Mutating a minibinder against a DUF1697 protein

The target is a DUF1697 domain-containing protein from a Verrucomicrobiota bacterium.

Target sequence: MSSVVFLRGVNVGGANRCQPAVIAKQLAKFGVINIGAVGTFVVREDVTESAVRNAFAKKLPFKCEIMIVPAPDVIRLASKDPFAQEPSGENITRFVNVLAKRVRTPPALPLSLPSDDDWLLKVIAIQDRFVLGLYRRQMKAISYLGKVEKLLGVPATNRNWNTIEKVVKILATNR

Starting binder sequence: MSNLEKYLKEERNITLAELQKIASASSELRSMFSEVVAAAGISPEIMKKHLAKLDERLLEFYFG

Predicted structure:
């Protein structure tokens, strides 16, 4: 079973610097493909999560949270068209938070910050280890991402939904 | 309240503490935040120019 790897906090600040494309090359035996600059990878070979985690941990020059999810879970998430009924526009961005583990007691949704009538960040769904939402592109919205992570109590890493679309496209490739 | 703090609250809906926290995520962002603070001591126009650059870089960094 193929998997998808999301690294937490890579190429952020003065620490946790690495070249994800180089790491993917070093892990070629697992069929690793790098997407973007912040540690998103497809692992095409059918290997255990433990083997994948150990391989990445060995190649990384620092310790970080390594979120590994089955590729079918990402495909299923995207196939539901989860943003179909949501507003769109130039100043609205779709995001996903990948969680280290499932939230045991998820809050009522949608969760709108600061409020339903005047939201800058809205969580629309929590599915498996994925938190889906929208934000309006303002600096204040960034502060609400931290509040969501604190509320859920589970380490998370944020990606633009476009990254998930790229992952799904790669997984759909019959090679 | 400083002119920078007043501008952030009134025009950007964010506190100085919140801005400093989100800008602490990288050395580049931290440096740009320091430039905004320094620019605030020079003139409102220079402050706004540096803040606009930081604003754009923060949104790119966090949201793509």
């Amino acid at each position: 079973m193929s998997s998808v790897v999301f690294l937490r906090g890579v190429n952020v600040g003065g620490a946790n610097r690495c070249q994800p494309a180089v790491i993917a090359k070093q892990l070629a035996k697992f069929g690793v493909i790098n997407i973007g600059a912040v540690g998103t990878f497809v692992v095409r070979e059918d290997v255990t999560e433990s083997a994948v985690r150990n391989a990445f941990a060995k190649k990384l020059p620092f310790k970080c949270e390594i979120m590994i999810v089955p590729a079918p879970d990402v495909i299923r998430l995207a196939s539901k068209d989860p943003f179909a009924q949501e507003p769109s526009g130039e100043n609205i961005t779709r995001f996903v938070n990948v969680l280290a583990k499932r939230v045991r007691t998820p809050p009522a949704l949608p969760l709108s910050l600061p409020s339903d009538d005047d939201w800058l960040l809205k969580v629309i769904a929590i599915q498996d280890r994925f938190v889906l939402g929208l934000y309006r592109r303002q600096m204040k919205a960034i502060s609400y991402l931290g509040k969501v992570e604190k509320l859920l109590g589970v380490p998370a890493t944020n990606r633009n939904w476009n990254t998930i679309e790229k992952v799904v496209k790669i997984l759909a490739t019959n090679r | 309240m400083s002119n920078l703090e007043k501008y952030l609250k009134e025009e950007r809906n964010i506190t100085l503490a919140e801005l400093q926290k989100i800008a602490s995520a990288s050395s580049e962002l931290r440096s740009m935040f320091s430039e905004v603070v320094a620019a605030a001591g020079i003139s409102p126009e220079i402050m706004k120019k540096h803040l606009a650059k930081l604003d754009e870089r923060l949104l790119e960094f966090y949201f793509g």

All structures and changes in binding described here are computed predictions, not measurements.

1. What does E18Q+F63Y do to the starting binder, the first parent? Its Glu18 forms a salt bridge with target Lys140, while its Phe63 nestles among target Tyr135, Ala141, Ile142 and Leu145. Result: The variant is predicted to bind far worse and cannot be placed reliably. Losing the charge pair or burying a hydroxyl in a greasy pocket could each be responsible.

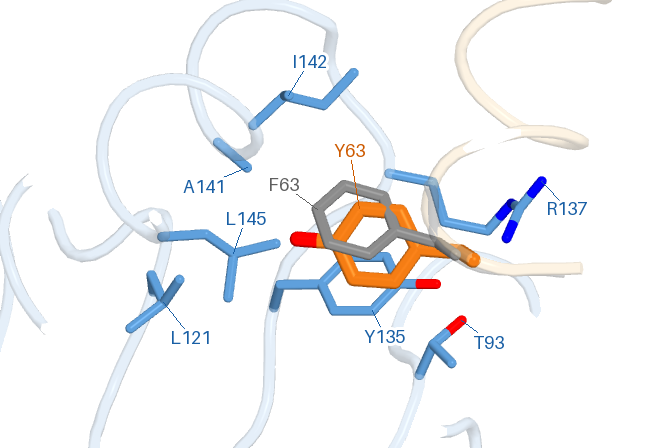
F63Y overlaid on the parent's pose near Tyr135, Ala141, Ile142 and Leu145, with the old side chain gray, the new one orange and target residues blue. In every panel, a dashed line is a polar contact in that particular model; a bond that most other predictions lack is treated as absent in the text.

2. How does G64R fare? The binder's last residue, Gly64, hydrogen-bonds through its backbone to target Arg137. Result: It is expected to hurt. Arg64 only grazes target Asn160, apparently giving up the hydrogen bond for little return.

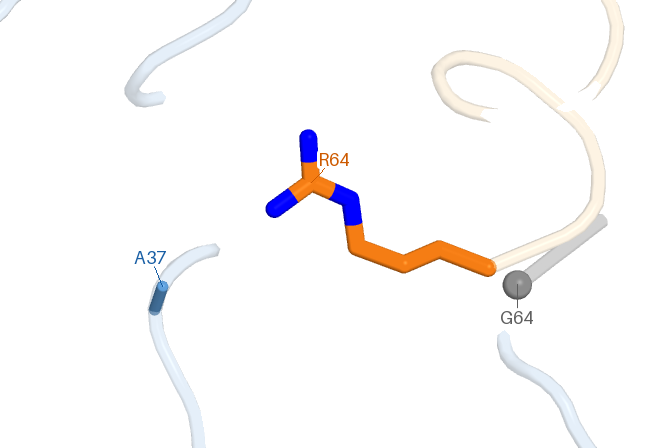
G64R beside target Ala37.

3. What follows from E18D+Y62L? Binder Glu18 pairs with target Lys140, and Tyr62, in the binder's fourth helix, rests against target Ile142. Result: Binding is much less likely, by the model, and no dependable pose emerges. The shorter aspartate may fall short of the lysine, or leucine may be a poor substitute for a ring.

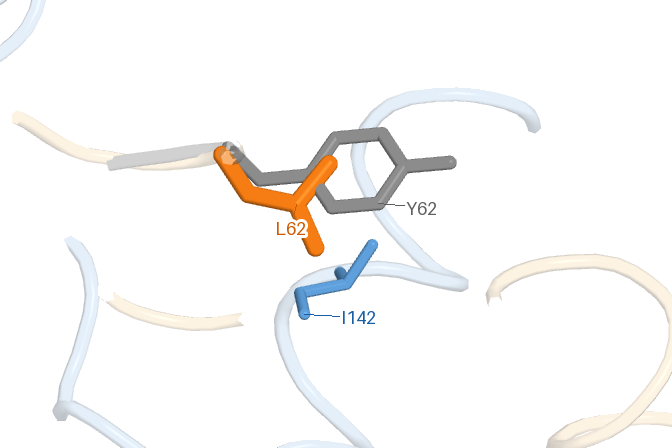
Y62L overlaid on the parent's pose, with target Ile142.

4. What about Y62H, at the same binder tyrosine lying against target Ile142? Result: Predicted binding is essentially unchanged, and the parent stays. His62 keeps the contact, suggesting that a smaller, more polar ring suffices.

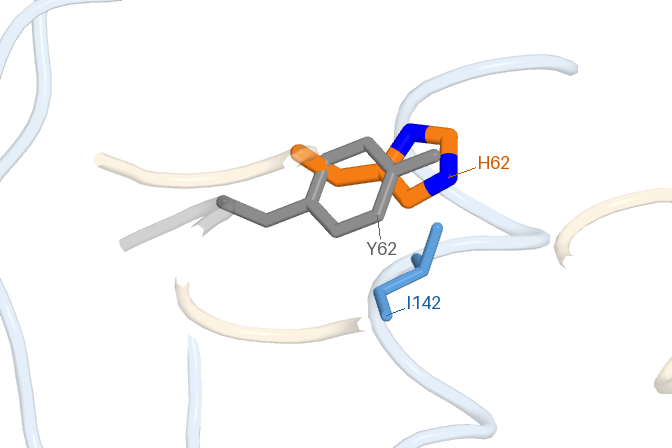
Y62H with target Ile142.

5. How does F63W turn out? Binder Phe63 occupies the pocket formed by target Tyr135, Ala141, Ile142 and Leu145. Result: This is expected to hurt badly, and the model finds no trustworthy placement. Tryptophan's double ring is probably too large for the space.

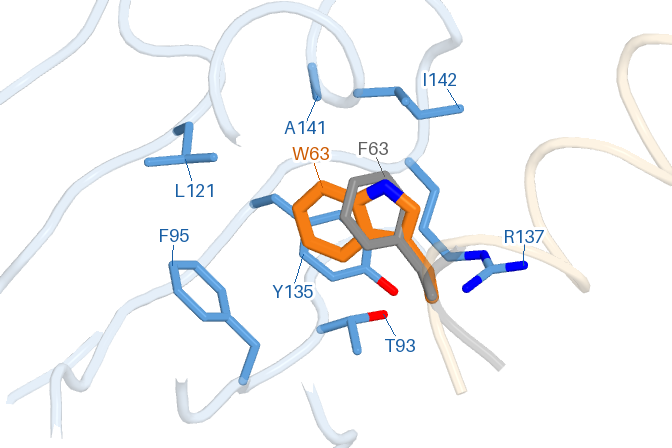
F63W overlaid on the parent's pose among target Phe95, Leu121, Tyr135 and Ile142.

6. What does D55M+L59F do? In the binder's fourth helix, Asp55 touches target Met139, and Leu59 meets target Arg137, Gln138 and Ile142. Result: The variant is predicted to bind far better and becomes the parent. Met55 stays against Met139, while Phe59 keeps leucine's partners and adds target Tyr135 and Met139. The broader ring plausibly fills this surface more completely, though the two mutations' shares cannot be separated.

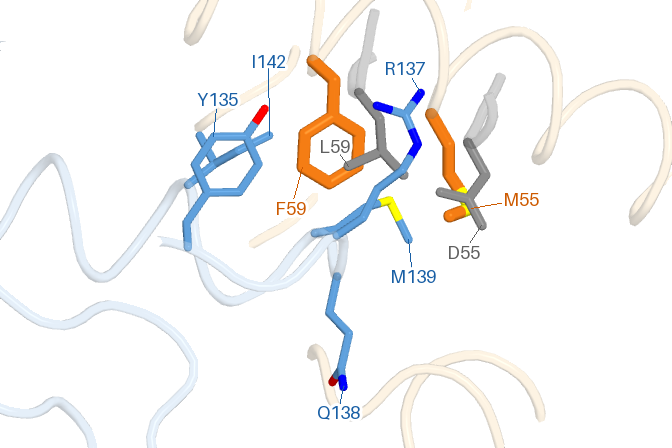
D55M+L59F with target Tyr135, Arg137, Gln138, Met139 and Ile142.

7. What comes of I14P? Ile14, in the loop after the binder's first helix, leans on target Met139. Result: The binder is far less likely to bind, by the model, and its position becomes uncertain. Proline may distort the loop as well as remove some of the hydrophobic cover over Met139.

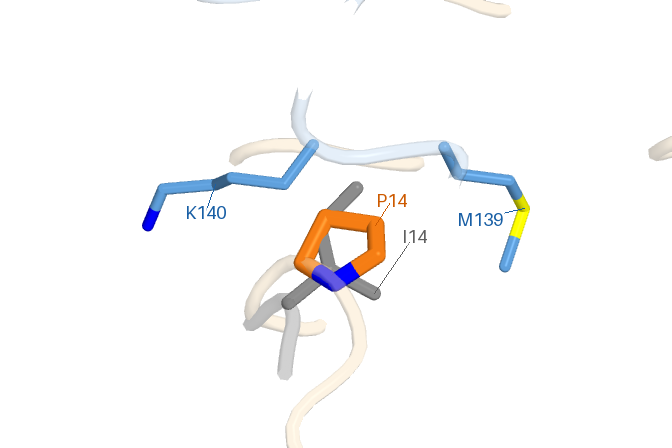
I14P overlaid on the parent's pose near target Met139 and Lys140.

8. How does A40D fare? Ala40, in the binder's third helix, has no lasting contact with the target. Result: The prediction stays about level, so the parent is retained. Asp40 makes no steady contact either, which probably explains why the added charge is tolerated.

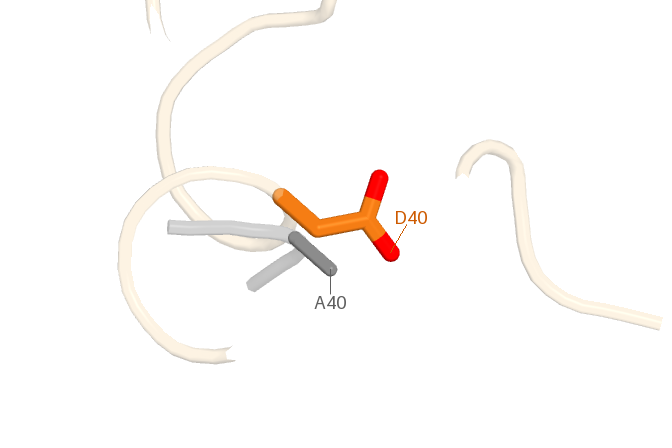
A40D, with no target residue near enough to draw.

9. What happens with M55Y+F61Q? Binder Met55 touches target Met139, and binder Phe61 covers Val12 and Gly13 in a target loop. Result: Predicted binding is much worse. Tyr55 retains Met139 and hydrogen-bonds to the backbone of target Arg137, and binder Phe63 gains contacts with target Leu121 and Ala141, but Gln61 keeps only Val12. Losing the aromatic cover on the loop may outweigh these gains, or the bulky tyrosine may carry its own cost.

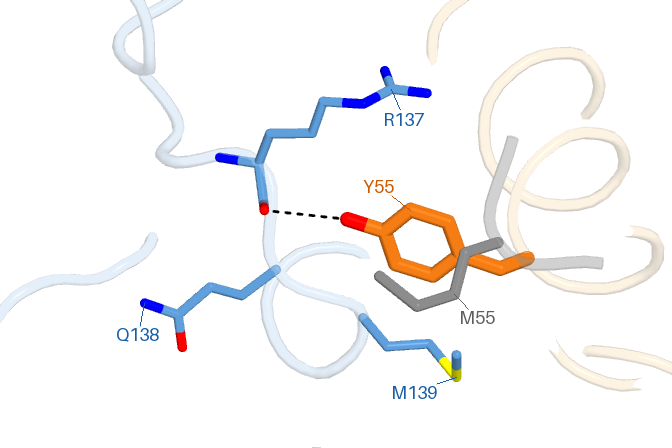
M55Y with target Arg137, Gln138 and Met139.

10. What about R57K+F61Q? Binder Arg57 brushes target Gly13, while Phe61 lies over target Val12 and Gly13. Result: The pair is expected to hurt. Lys57 has no steady partner, and Gln61 only skims the loop. Both variants containing F61Q fall behind, which suggests that polar glutamine suits this patch poorly, although neither tests it alone.

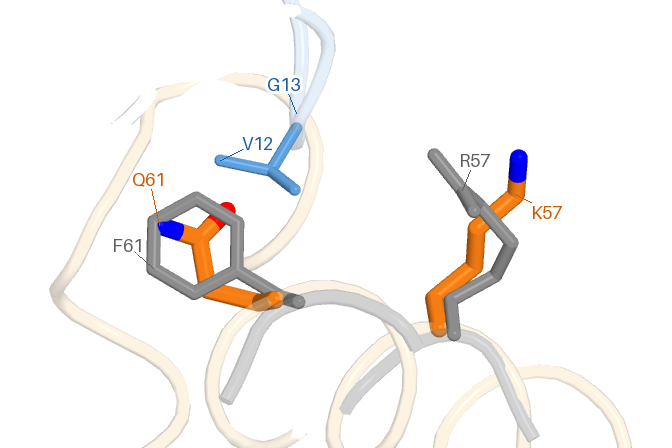
R57K+F61Q with target Val12 and Gly13.

11. What does N13G+M55E do? Asn13, in a binder loop, lightly touches target Leu120, Gln138 and Lys140, and binder Met55 sits against target Met139. Result: The variant is more likely to bind, by the model, and takes over as parent. Gly13 of the binder just grazes Lys140, Glu55 still meets Met139, and binder Phe63 now reaches target Phe95 and Leu121. A more flexible loop, or an acid near the target's basic residues, might let the binder settle deeper; neither mutation can be credited separately.

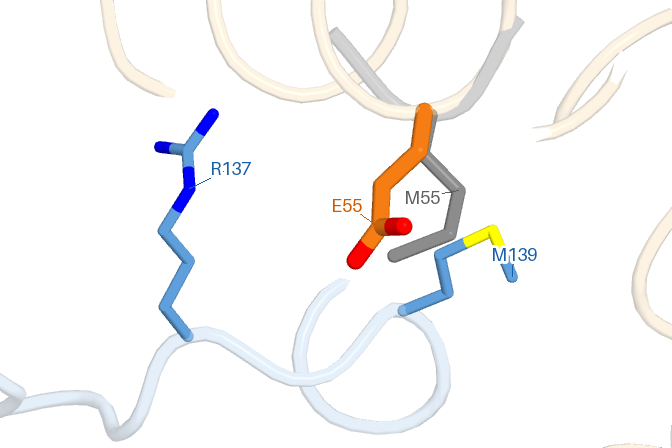
M55E with target Arg137 and Met139.

12. How does F59V+F61M turn out? Binder Phe59 spans target Tyr135, Arg137, Gln138, Met139 and Ile142, and Phe61 covers target Val12 and Gly13. Result: The model expects far worse binding. Met61 keeps both partners, but Val59 reaches only Arg137. The binder shifts: its Ser26 loses a hydrogen bond to the target's Gly13 backbone, and its Phe63 leaves Phe95 and Leu121. Valine's small size is the likelier cause, though methionine may contribute.

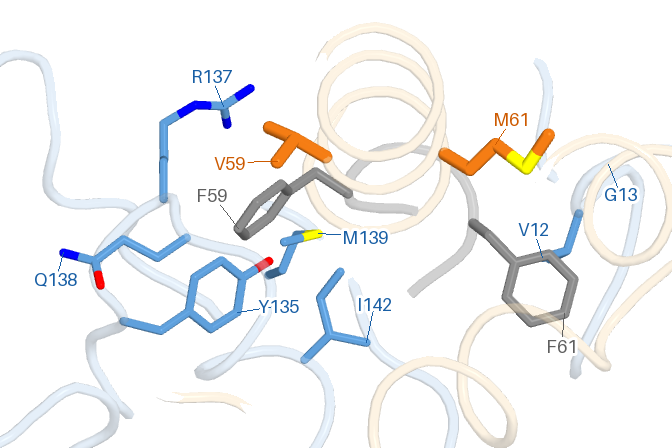
F59V+F61M with target Val12, Gly13, Tyr135, Arg137 and Ile142.

13. What follows from F63I? Binder Phe63 is now surrounded by target Phe95, Leu121, Tyr135, Ile142 and Leu145. Result: It is expected to hurt greatly. Ile63 retains only Tyr135, and a new contact between binder Ile22 and target Ser143 does not compensate. Hydrophobicity alone seems insufficient, as the pocket apparently needs the reach and flat shape of a phenyl ring.

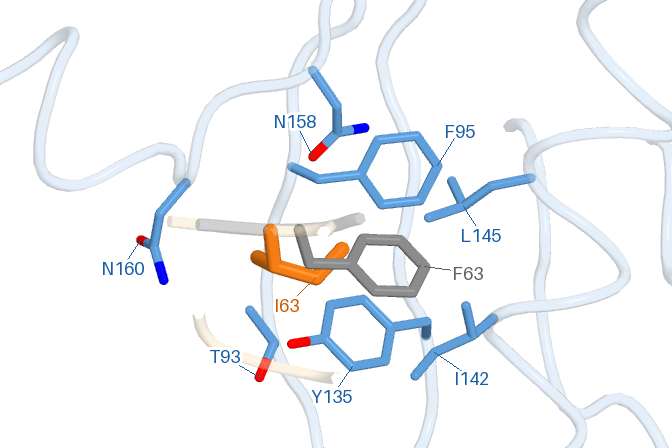
F63I among target Phe95, Tyr135, Ile142 and Leu145.

14. What does G64R do in the current parent, whose Gly64 has no steady target contact? Result: This variant is predicted to bind better and becomes the parent. Arg64 hydrogen-bonds to the backbone of target Val10, lies against Val12 and Val38, and bonds through its own backbone to Asn158, despite the like charge of target Arg159 nearby. Unlike in trial 2, there is no steady glycine hydrogen bond to sacrifice, and the intervening mutations may have repositioned the binder's tail.

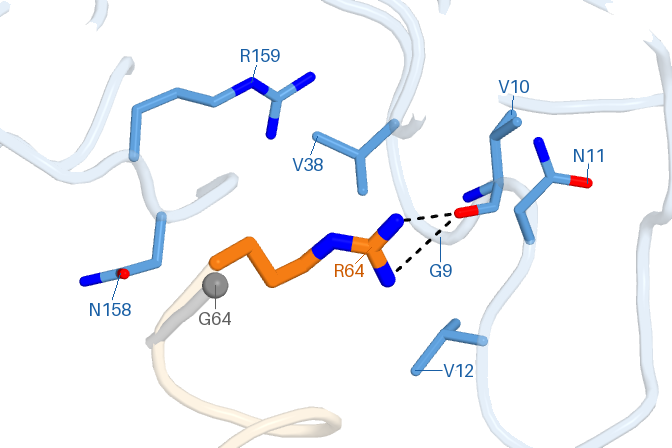
G64R with target Val10, Val12, Val38, Asn158 and Arg159.

15. What comes of F59W+F63I? Binder Phe59 contacts target Tyr135, Arg137 through Met139, and Ile142; Phe63 contacts target Leu121, Tyr135, Ala141, Ile142 and Leu145. Result: Binding is far less likely, by the model. Trp59 trades Met139 for Leu145, and Ile63 touches only target Asn158. Binder Arg64 moves its backbone bond from Asn158 to target Thr157, and binder Glu18 no longer rests against target Lys140. Since F63I alone is strongly unfavorable, the vacated pocket could explain the loss, leaving tryptophan's own effect uncertain.

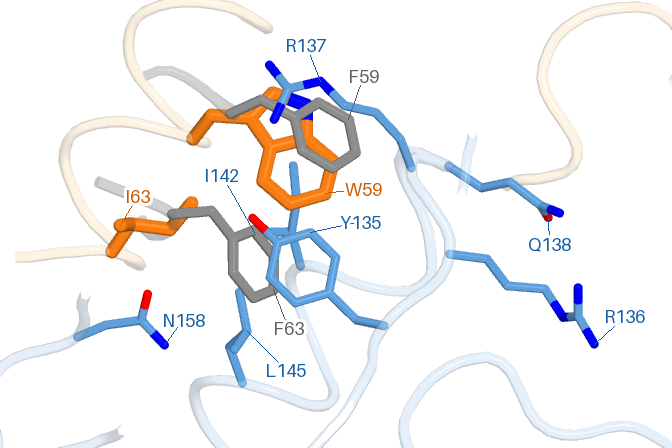
F59W+F63I with target Tyr135, Arg137, Ile142, Leu145 and Asn158.

16. How does F59R fare? The binder's Phe59 ring lies across target Tyr135, Arg137, Gln138, Met139 and Ile142. Result: The variant is predicted to bind much worse. Arg59 loses this packing and brings a positive charge close to Arg137, probably causing repulsion. Binder Phe63 also loses target Leu121, and Arg64 loses its bond to target Asn158.

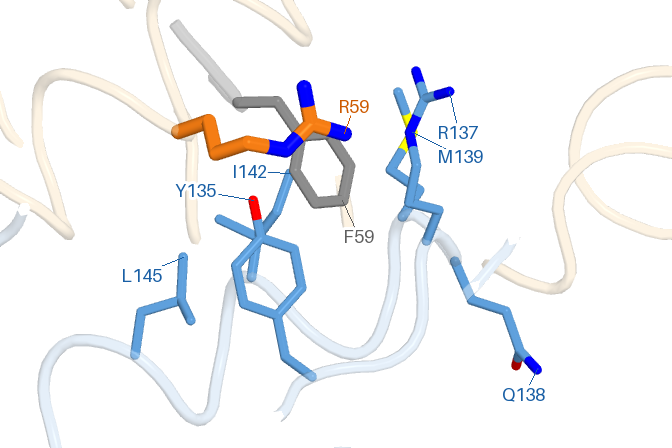
F59R with target Tyr135, Arg137, Met139 and Ile142.

17. What happens with L58H? Leu58, in the binder's fourth helix, makes only glancing contact with target Met139 and Ile142. Result: It is expected to hurt severely, and no reliable pose is found. Such light contacts do not explain so large a loss; leucine may support the binder's own fold.

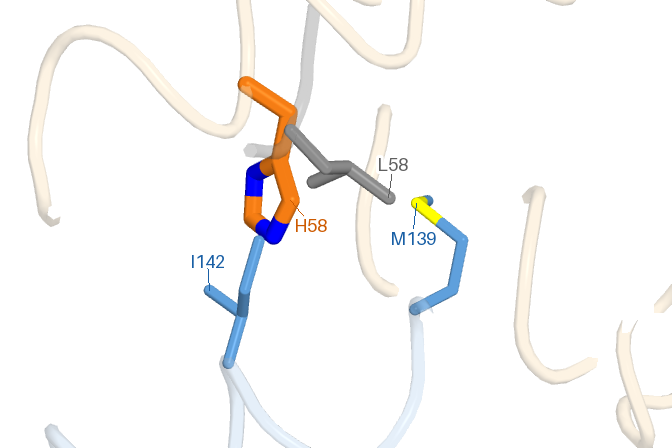
L58H overlaid on the parent's pose near target Met139 and Ile142.

The best design overall comes from trial 14 and differs from the start by N13G+D55E+L59F+G64R. It is predicted to bind far better than the starting binder, with a confidently modelled interface.

Final binder sequence: MSNLEKYLKEERGITLAELQKIASASSELRSMFSEVVAAAGISPEIMKKHLAKLEERLFEFYFR

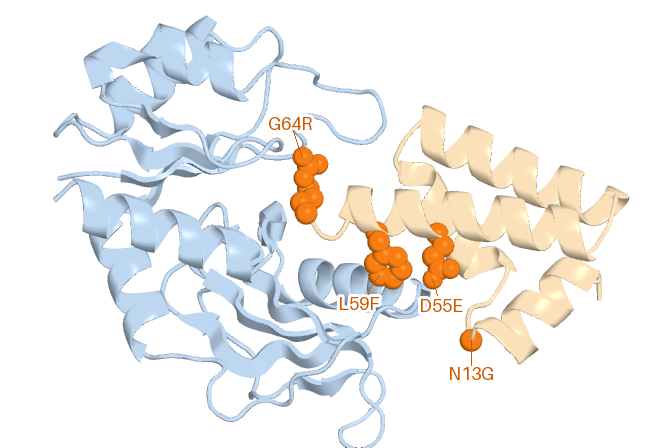
The final complex, with the target pale blue, the binder pale orange and side chains that differ from the start as orange spheres.

The predictions favor two phenylalanines at the heart of the interface. Binder Phe63 fills the pocket lined by target Leu121, Tyr135, Ala141, Ile142 and Leu145, where tryptophan and isoleucine are both expected to hurt. Binder Phe59 covers target Tyr135, Arg137 through Met139, and Ile142; small or positive side chains are best avoided there.

Around them, the model favors hydrophobic cover from binder Phe61 over target Val12 and Gly13, and from binder Ile22 on target Ile142, which accepts either tyrosine or histidine from position 62. Binder Arg12, Ile14 and Glu55 surround target Met139, and Glu18 pairs with target Lys140, though that salt bridge is never tested alone. Proline at binder position 14 and histidine at 58 are disfavored. Arginine at 64 is expected to help when it can reach the target's Val10 backbone, as it does with the other retained mutations in place.